The target is the protein component of ribonuclease P, the enzyme that trims the 5′ ends of precursor tRNAs, from Candidatus Onthousia.

Target sequence: MNKKYIVKESRVFDEVIESGKKIKNYNFVIFYKEKKDSPTKYGITVPKKVGKAHIRNNLKRKVRAIIRNYNKNYEKNYNCIIIIRNSCLNLSYQELSSSLQYLLDKIK

Starting binder, a 115-residue nanobody: QVQLVESGGALVQPGGSLRLSCAASGFTVSSYDMRWYRQAPGKEREWVAGMYVKVDVTSYEDSVKGRFTISRDDARNTVYLQMNSLKPEDTAVYYCNVRLSRDYWGQGTQVTVSS

Here is the predicted structure of the unmutated complex.
């Protein structure tokens, strides 16, 4: 995923989770908060309870690939924080993609 | 070669109905998420409806929920948008979309709702 689309700062991460809007399904929780500048940026996290580091990093890598191919122009710009839930452990890439894009398409 | 061809757009009066079709080739519609978008004059292209096949859900933008229905015919490899109770605000070019390695779009079909 191109670095310009990544939420890098932990302060921004915390702000969006604390004060942003929330949408979720069985596989993901997404917090999002409007910002002035383009482009929309994404941060991805996996709670430690989901698994060991290599498992969590593999999930993050798959989700990054889905977002890289996701090219939706929102009317607004957001910082989006995507939390990967335990139910993702045995999902195929296509199941992850379908489930995540269902939520991403609903963000307004 | 991936191709999407929309059809069924027309001029209709408010309260009317239309069914849009998206004939697909180069991939199987039952295997991939399919979407309808629309673009009104002077506006950005906006998501209208989606069919998310791996999680078996359909989803709709709030302003069309209850009026529009996305569906598919696997034998014809075609996706539909049934549009009921049409309003002037639904006037737009409607596009079909699939996301594979990249986004693929059809040429669009014009829907005009006017008295």
């Amino acid at each position: 995923m191109n670095k310009k689309y990544i939420v890098k700062e932990s302060r921004v991460f915390d702000e969006v989770i604390e004060s942003g809007k929330k949408i979720k399904n069985y596989n993901f929780v997404i917090f999002y908060k409007e910002k002035k500048d383009s482009p929309t940026k994404y941060g991805i996290t996996v709670p430690k309870k989901v698994g060991k580091a290599h498992i969590r990093n593999n999930l993050k890598r798959k989700v990054r690939a889905i977002i890289r191919n996701y090219n939706k122009n929102y009317e607004k710009n957001y910082n989006c924080i995507i939390i990967i839930r335990n139910s993702c452990l045995n999902l195929s890439y296509q199941e992850l993609s379908s489930s995540l894009q269902y939520l991403l398409d609903k963000i307004k | 070669q991936v191709q999407l061809v929309e059809s069924g757009g027309a001029l209709v009066q408010p309260g009317g109905s239309l069914r849009l079709s998206c004939a697909a080739s180069g991939f199987t519609v039952s295997s991939y998420d399919m979407r309808w978008y629309r673009q009104a004059p002077g506006k950005e292209r906006e998501w209208v409806a989606g069919m998310y096949v791996k999680v078996d859900v359909t989803s709709y933008e709030d302003s069309v929920k209850g009026r529009f229905t996305i569906s598919r015919d696997d034998a014809r490899n075609t996706v539909y948008l049934q549009m009921n109770s049409l309003k002037p605000e639904d006037t737009a070019v409607y596009y079909c979309n699939v996301r594979l390695s990249r986004d693929y779009w059809g040429q669009g079909t014009q829907v005009t709702v006017s008295s």

The site lies mainly along a target helix spanning Q94 to K106, flanked by Y70 and K108. The binder meets it with all three CDR loops and part of its framework. Numbering is sequential along each chain and follows no antibody scheme. All structures are models, and every outcome is a prediction from scoring the modelled interface, not a measurement.

## Round 1: position 59

The mutation is S to R at position 59 in the binder's CDR2, where serine rests against target Y102 and hydrogen-bonds to K106. The variant scores far below the starting design and is dropped. It yields no reliable placement on the target. A long, positive side chain may be both crowded by Y102 and repelled by K106.

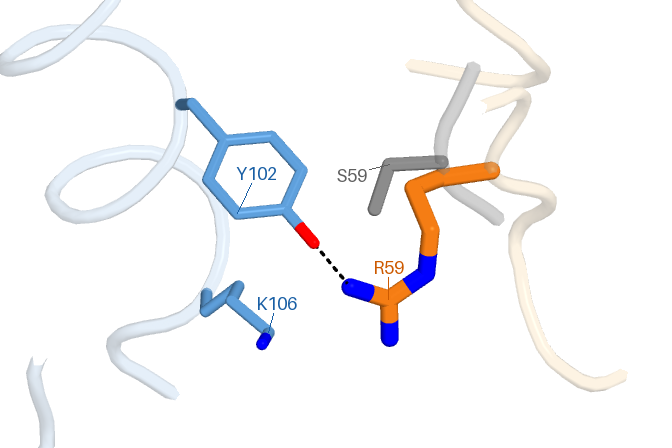
S to R at position 59 near target Y102 and K106, with the old side chain gray, the new one orange and target residues blue. The close-ups each come from a single predicted structure, whose polar contacts are dashed; the text follows the consensus of the predictions, so the two can differ.

## Round 2: positions 57 and 99

V to I at position 57 is paired with R to K at position 99. The CDR2 valine touches target Y102, while the CDR3 arginine lies against Y70 and hydrogen-bonds to Q101. The pair outperforms the start in silico and becomes the working design. I57 keeps the Y102 contact, K99 stays on Y70 and bonds to its backbone, and binder W47 gains a hydrogen bond to D105. Fuller packing or the backbone bond could be responsible.

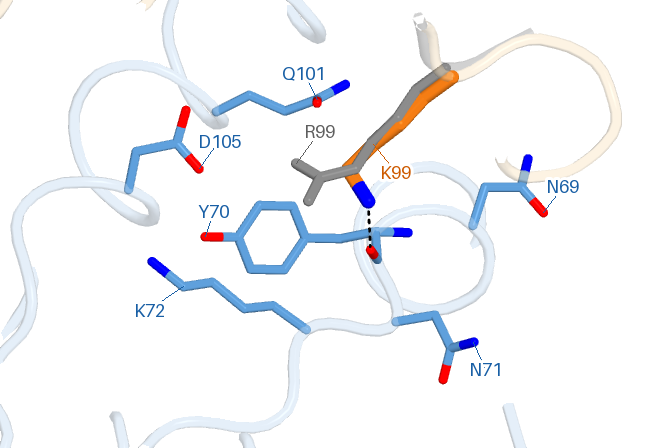
R to K at position 99, with target Y70, Q101 and neighbouring residues.

## Round 3: position 54

K to A at position 54 shortens a CDR2 residue that touches target Q94, E95 and S98, and whose backbone hydrogen-bonds to S98. Alanine is superior by the score and is carried forward. It retains the backbone bond and the contacts with Q94 and E95, and binder V55 now reaches E95, although W47 loses its new bond. The contacts do not clearly explain the gain, but lysine's charge appears dispensable even beside a glutamate.

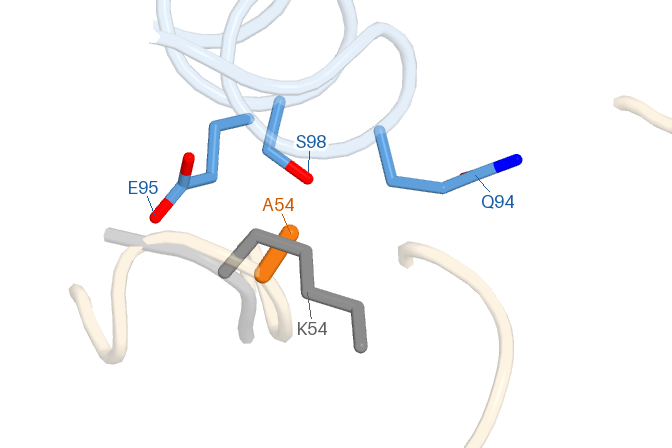
K to A at position 54, with target Q94, E95 and S98.

## Round 4: positions 54 and 55

This round combines A to Y at position 54 with V to I at position 55. The alanine sits against target Q94 and E95, and the valine against E95, S98 and S99. The variant scores above the working design and replaces it. Y54 preserves alanine's contacts and backbone bond, while I55 trades E95 for Y102. The larger side chains plausibly cover the helix better, though neither can be credited alone.

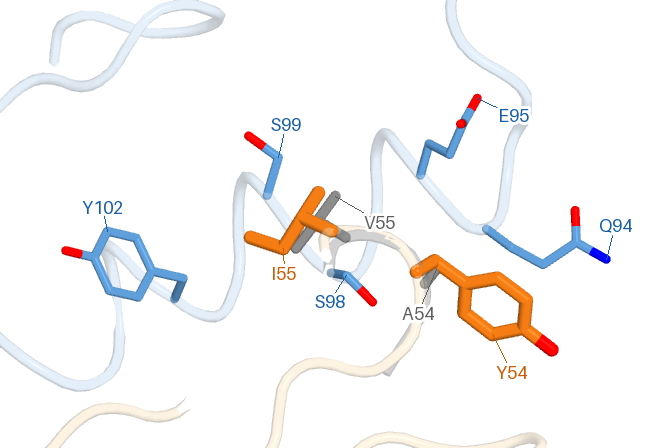
A to Y at position 54 and V to I at position 55, with target Q94, E95, S98, S99 and Y102.

## Round 5: positions 54 and 100

Y to Q at position 54 replaces the ring lying on target Q94 and E95, and L to G at position 100 removes a CDR3 side chain that grazes N69. Together they underperform in silico and are discarded. Q54 keeps tyrosine's partners and also touches S98, whereas G100 has no lasting contact. The cost may come from losing the ring or from glycine loosening CDR3.

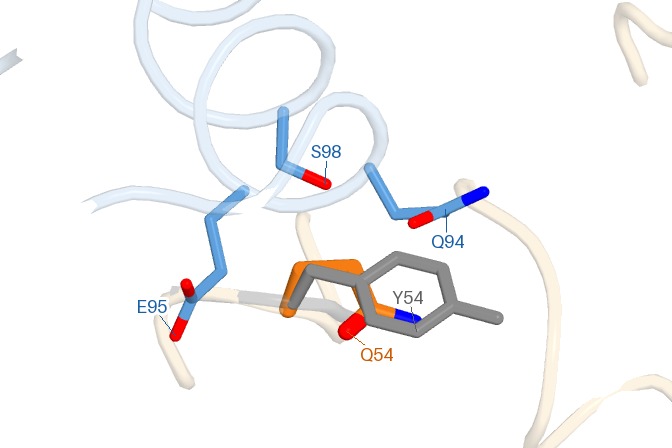
Y to Q at position 54, with target Q94, E95 and S98.

## Round 6: positions 54 and 59

The mutations are Y to L at position 54, beside target Q94 and E95, and S to Y at position 59, against Y102. The result is far inferior by the score, so the working design stands. The model cannot place this binder with confidence. Together with round 1, this suggests little room at position 59, although the leucine may contribute.

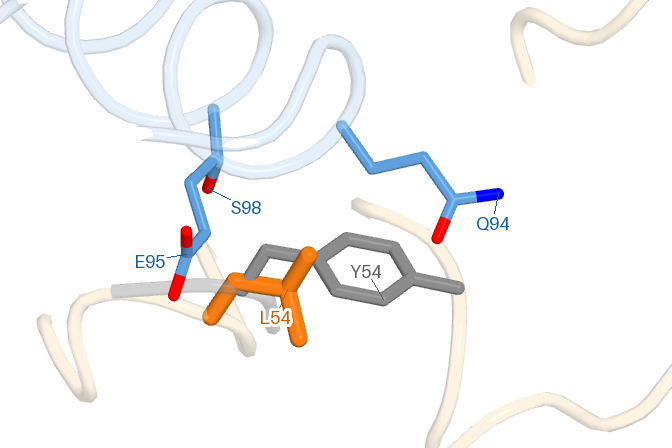
Y to L at position 54, with target Q94, E95 and S98.

## Round 7: positions 100 and 101

L to P at position 100 and S to D at position 101 alter two CDR3 residues that only brush target N69. The variant scores about level with the working design and is not adopted. P100 makes a backbone hydrogen bond to N69, and D101 remains peripheral. Binder K99 and D103 lose the hydrogen bonds they make to N71 in the working design, so gains and losses may cancel.

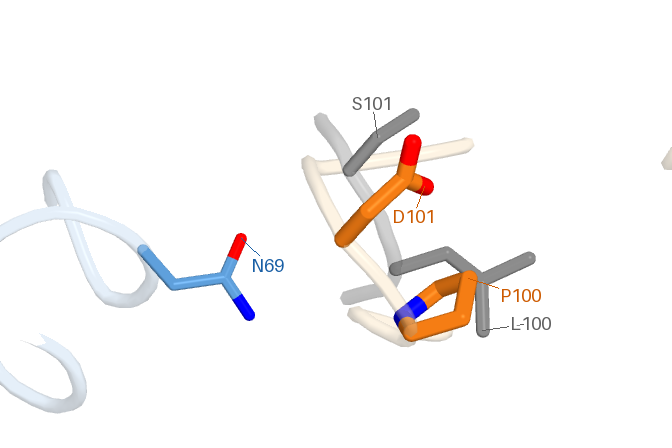
L to P at position 100 and S to D at position 101, with target N69.

## Round 8: positions 52 and 53

Y to D at position 52 accompanies V to G at position 53. The CDR2 tyrosine lies across target Q101, Y102 and D105 and hydrogen-bonds to D105, while the valine hardly reaches S98. This variant underperforms badly in silico and is rejected. It docks differently, with D52 bonding to target N58 and forming a salt bridge with R61. At the original site, aspartate would probably forfeit the ring's packing and face the like charge of D105, though glycine may also unsettle the loop.

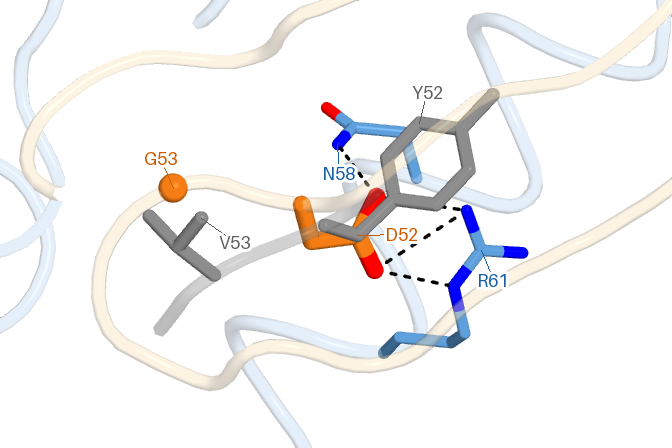
Y to D at position 52 and V to G at position 53, with target N58 and R61 and the earlier binder overlaid on the variant's pose.

## Round 9: positions 55 and 103

I to F at position 55 changes a residue nestled against target S98, S99 and Y102. D to Y at position 103 changes a CDR3 residue that touches and hydrogen-bonds to N71. The pair scores well below the working design and is set aside. In a shifted pose, Y103 contacts N69, Y70 and N71 and bonds to Q101, but F55 has no stable partner. Binder Y52 loses Q101, and K99 loses Y70. One or both rings may be too bulky for the original fit.

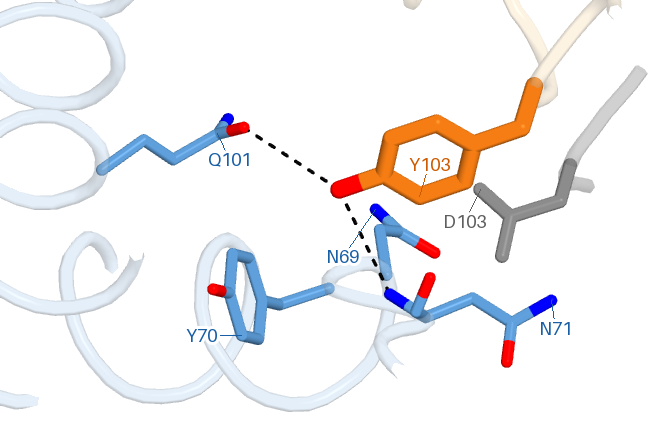
D to Y at position 103, with target N69, Y70, N71 and Q101.

## Round 10: positions 33 and 100

D to G at position 33 removes a CDR1 side chain that touches and hydrogen-bonds to target S98. It comes with L to T at position 100, at the fringe near N69. By the score the variant is much inferior, and it is not kept. G33 makes no steady contact, T100 stays marginal, and binder K99 loses its bond to the N71 backbone. The missing aspartate is the likelier cause, since position 100 contributes little contact.

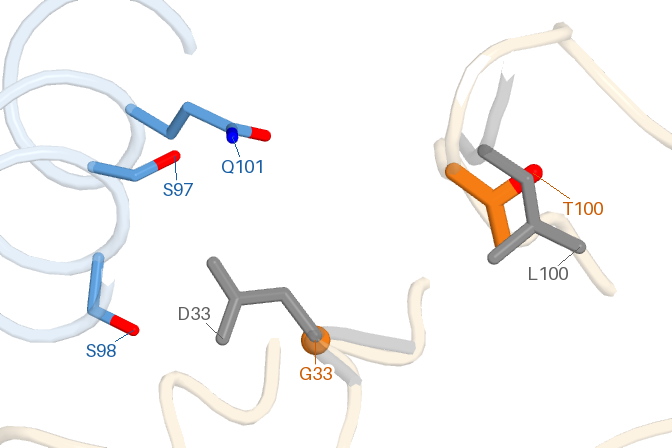
D to G at position 33 and L to T at position 100, with target S97, S98 and Q101.

## Round 11: position 33

D to N at position 33 swaps the carboxylate bonded to target S98 for a neutral amide of similar size. It scores below the working design, which retains aspartate. N33 hydrogen-bonds to both S98 and Q101, but binder K99 and D103 lose their hold on N71. The negative charge may matter in itself, perhaps by balancing the binder's nearby R35.

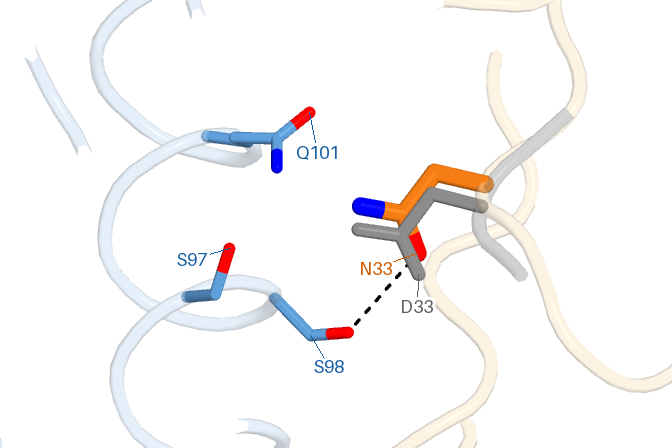
D to N at position 33, with target S97, S98 and Q101.

## Round 12: positions 54 and 103

Y to S at position 54, on target Q94 and E95, is combined with D to S at position 103, on N71. The variant underperforms by a wide margin in silico and is dropped. S54 still touches Q94 and E95 but lacks the backbone bond to S98. S103 makes no persistent contact, and binder K99 also releases N71. Weakening both CDR2 and CDR3 contacts at once probably accounts for the fall.

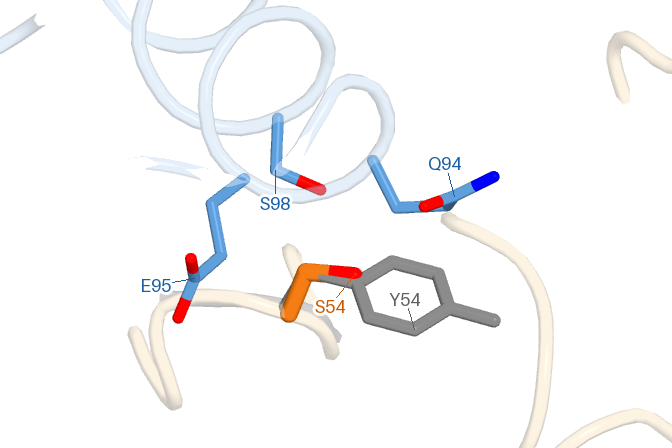
Y to S at position 54, with target Q94, E95 and S98.

## Round 13: positions 99 and 103

The mutations are K to I at position 99 and D to N at position 103. The lysine lies on target Y70 and bonds to the N71 backbone, and the aspartate also bonds to N71. This pair is superior by the score and becomes the working design. I99 packs against N69, Y70 and K72, while N103 bonds to the backbones of Y70 and N71 and touches K72. Binder Y37 gains contact with K72 and R35 with Q101, although R35 also nears K72's positive charge.

Removing lysine may let K72 approach, and an amide, unlike a carboxylate, can donate hydrogen bonds to backbone carbonyls. The two effects are not separated.

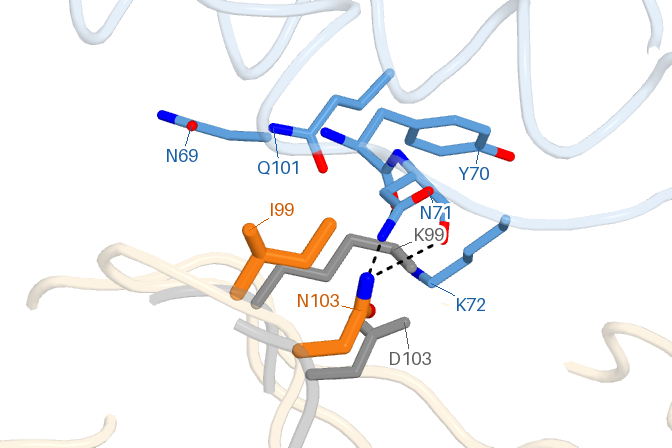
K to I at position 99 and D to N at position 103, with target N69, Y70, N71, K72 and Q101.

## Round 14: positions 33 and 54

D to S at position 33, the partner of target S98, joins Y to I at position 54, on Q94 and E95. The variant scores far below the working design and is discarded. S33 still hydrogen-bonds to S98, and I54 touches Q94, E95 and S98 but lacks the backbone bond. Binder N97 and N103 lose their contacts with K72. As in round 11, a neutral hydrogen-bonding group seems a poor substitute for aspartate, though the lost tyrosine may share the cost.

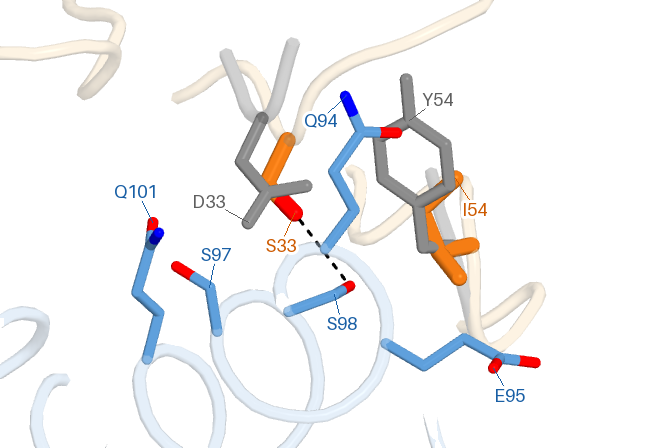
D to S at position 33 and Y to I at position 54, with target Q94, E95, S97, S98 and Q101.

## Round 15: position 33

D to L at position 33 puts a hydrocarbon side chain in place of the carboxylate bonded to target S98. Leucine is greatly inferior by the score and is not retained. It touches S98 and Q101 but cannot hydrogen-bond through its side chain. Binder Y54 loses its backbone bond to S98, I55 leaves Y102, and R35 no longer packs against Q101. A nonpolar group in this polar spot appears to disturb the neighbouring contacts too.

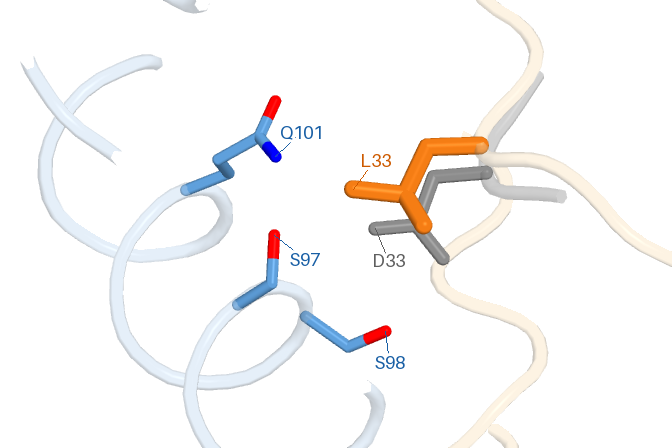
D to L at position 33, with target S97, S98 and Q101.

## Round 16: positions 33 and 55

D to L at position 33, facing target S98, now comes with I to L at position 55, facing S98, S99 and Y102. In silico the pair heavily underperforms the working design, which is kept. L55 holds all three of isoleucine's partners, while L33 again touches S98 and Q101 and Y54 loses its backbone bond. Because L33 alone causes a large drop, little can be inferred about L55.

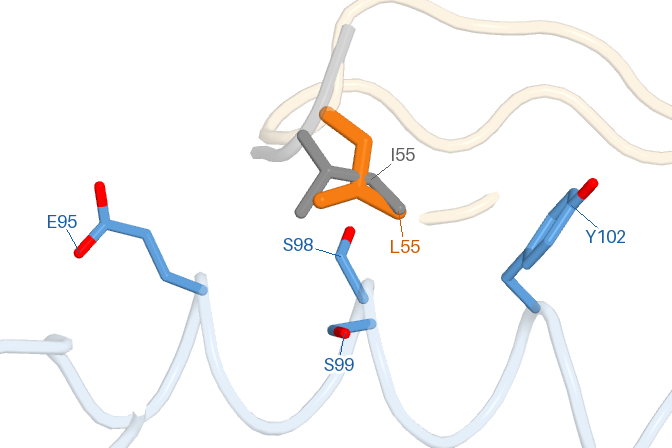
I to L at position 55, with target E95, S98, S99 and Y102.

## Round 17: positions 52 and 55

Y to R at position 52 replaces the ring spanning target Q101, Y102 and D105, and I to L at position 55 alters the contact with S98, S99 and Y102. The variant scores far below the working design and is rejected. No dependable pose emerges. Arginine could in principle pair with D105, so the result suggests that the ring's fit matters more, although L55 may play a part.

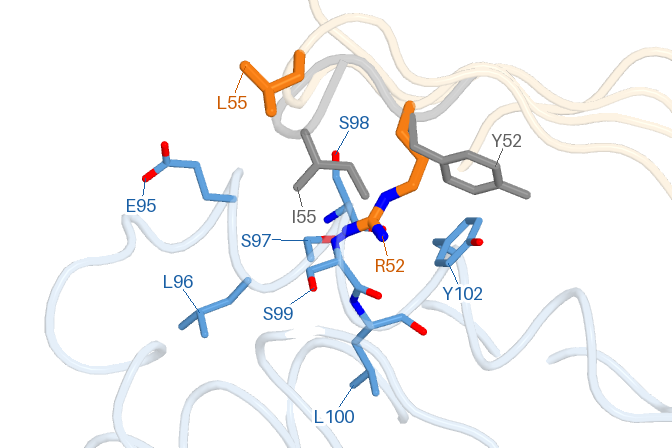
Y to R at position 52 and I to L at position 55, laid onto the earlier design's pose, with target residues including S98, S99 and Y102.

## The final design and its site

The best design comes from round 13. It scores far above the start and has a confidently predicted interface. Its differences from the starting binder are Y54, I55, I57, I99 and N103.

Final sequence: QVQLVESGGALVQPGGSLRLSCAASGFTVSSYDMRWYRQAPGKEREWVAGMYVYIDITSYEDSVKGRFTISRDDARNTVYLQMNSLKPEDTAVYYCNVILSRNYWGQGTQVTVSS

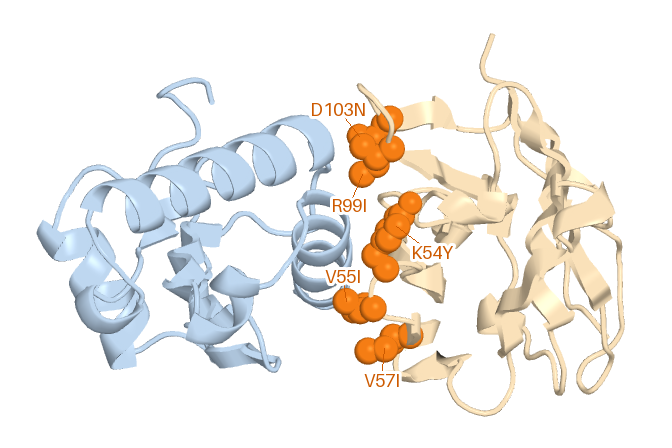
The final complex, with the target pale blue, the binder pale orange and side chains that differ from the start as orange spheres.

Along the target helix, the predictions favor aspartate at binder position 33 for its bond to S98, and tyrosine at 52 across Q101, Y102 and D105. They favor tyrosine at 54 over Q94 and E95 with its backbone bond to S98 intact, isoleucines at 55 and 57 against Y102, and a small serine at 59. Binder R35 and E61 form modelled salt bridges with target D105 and K108, but neither was varied.

At the target's N69 to K72 stretch, the favored pairing is a branched nonpolar residue at binder position 99 and a neutral amide at 103, with binder Y37, N97 and W105 also contacting K72. Positions 100 and 101 appear more permissive.

The clearest changes to avoid are removing the charge at 33 and placing arginine at 59. Evidence from paired mutations also argues against tyrosine at 59, a charged replacement for Y52, and aromatic rings at 55 and 103 together.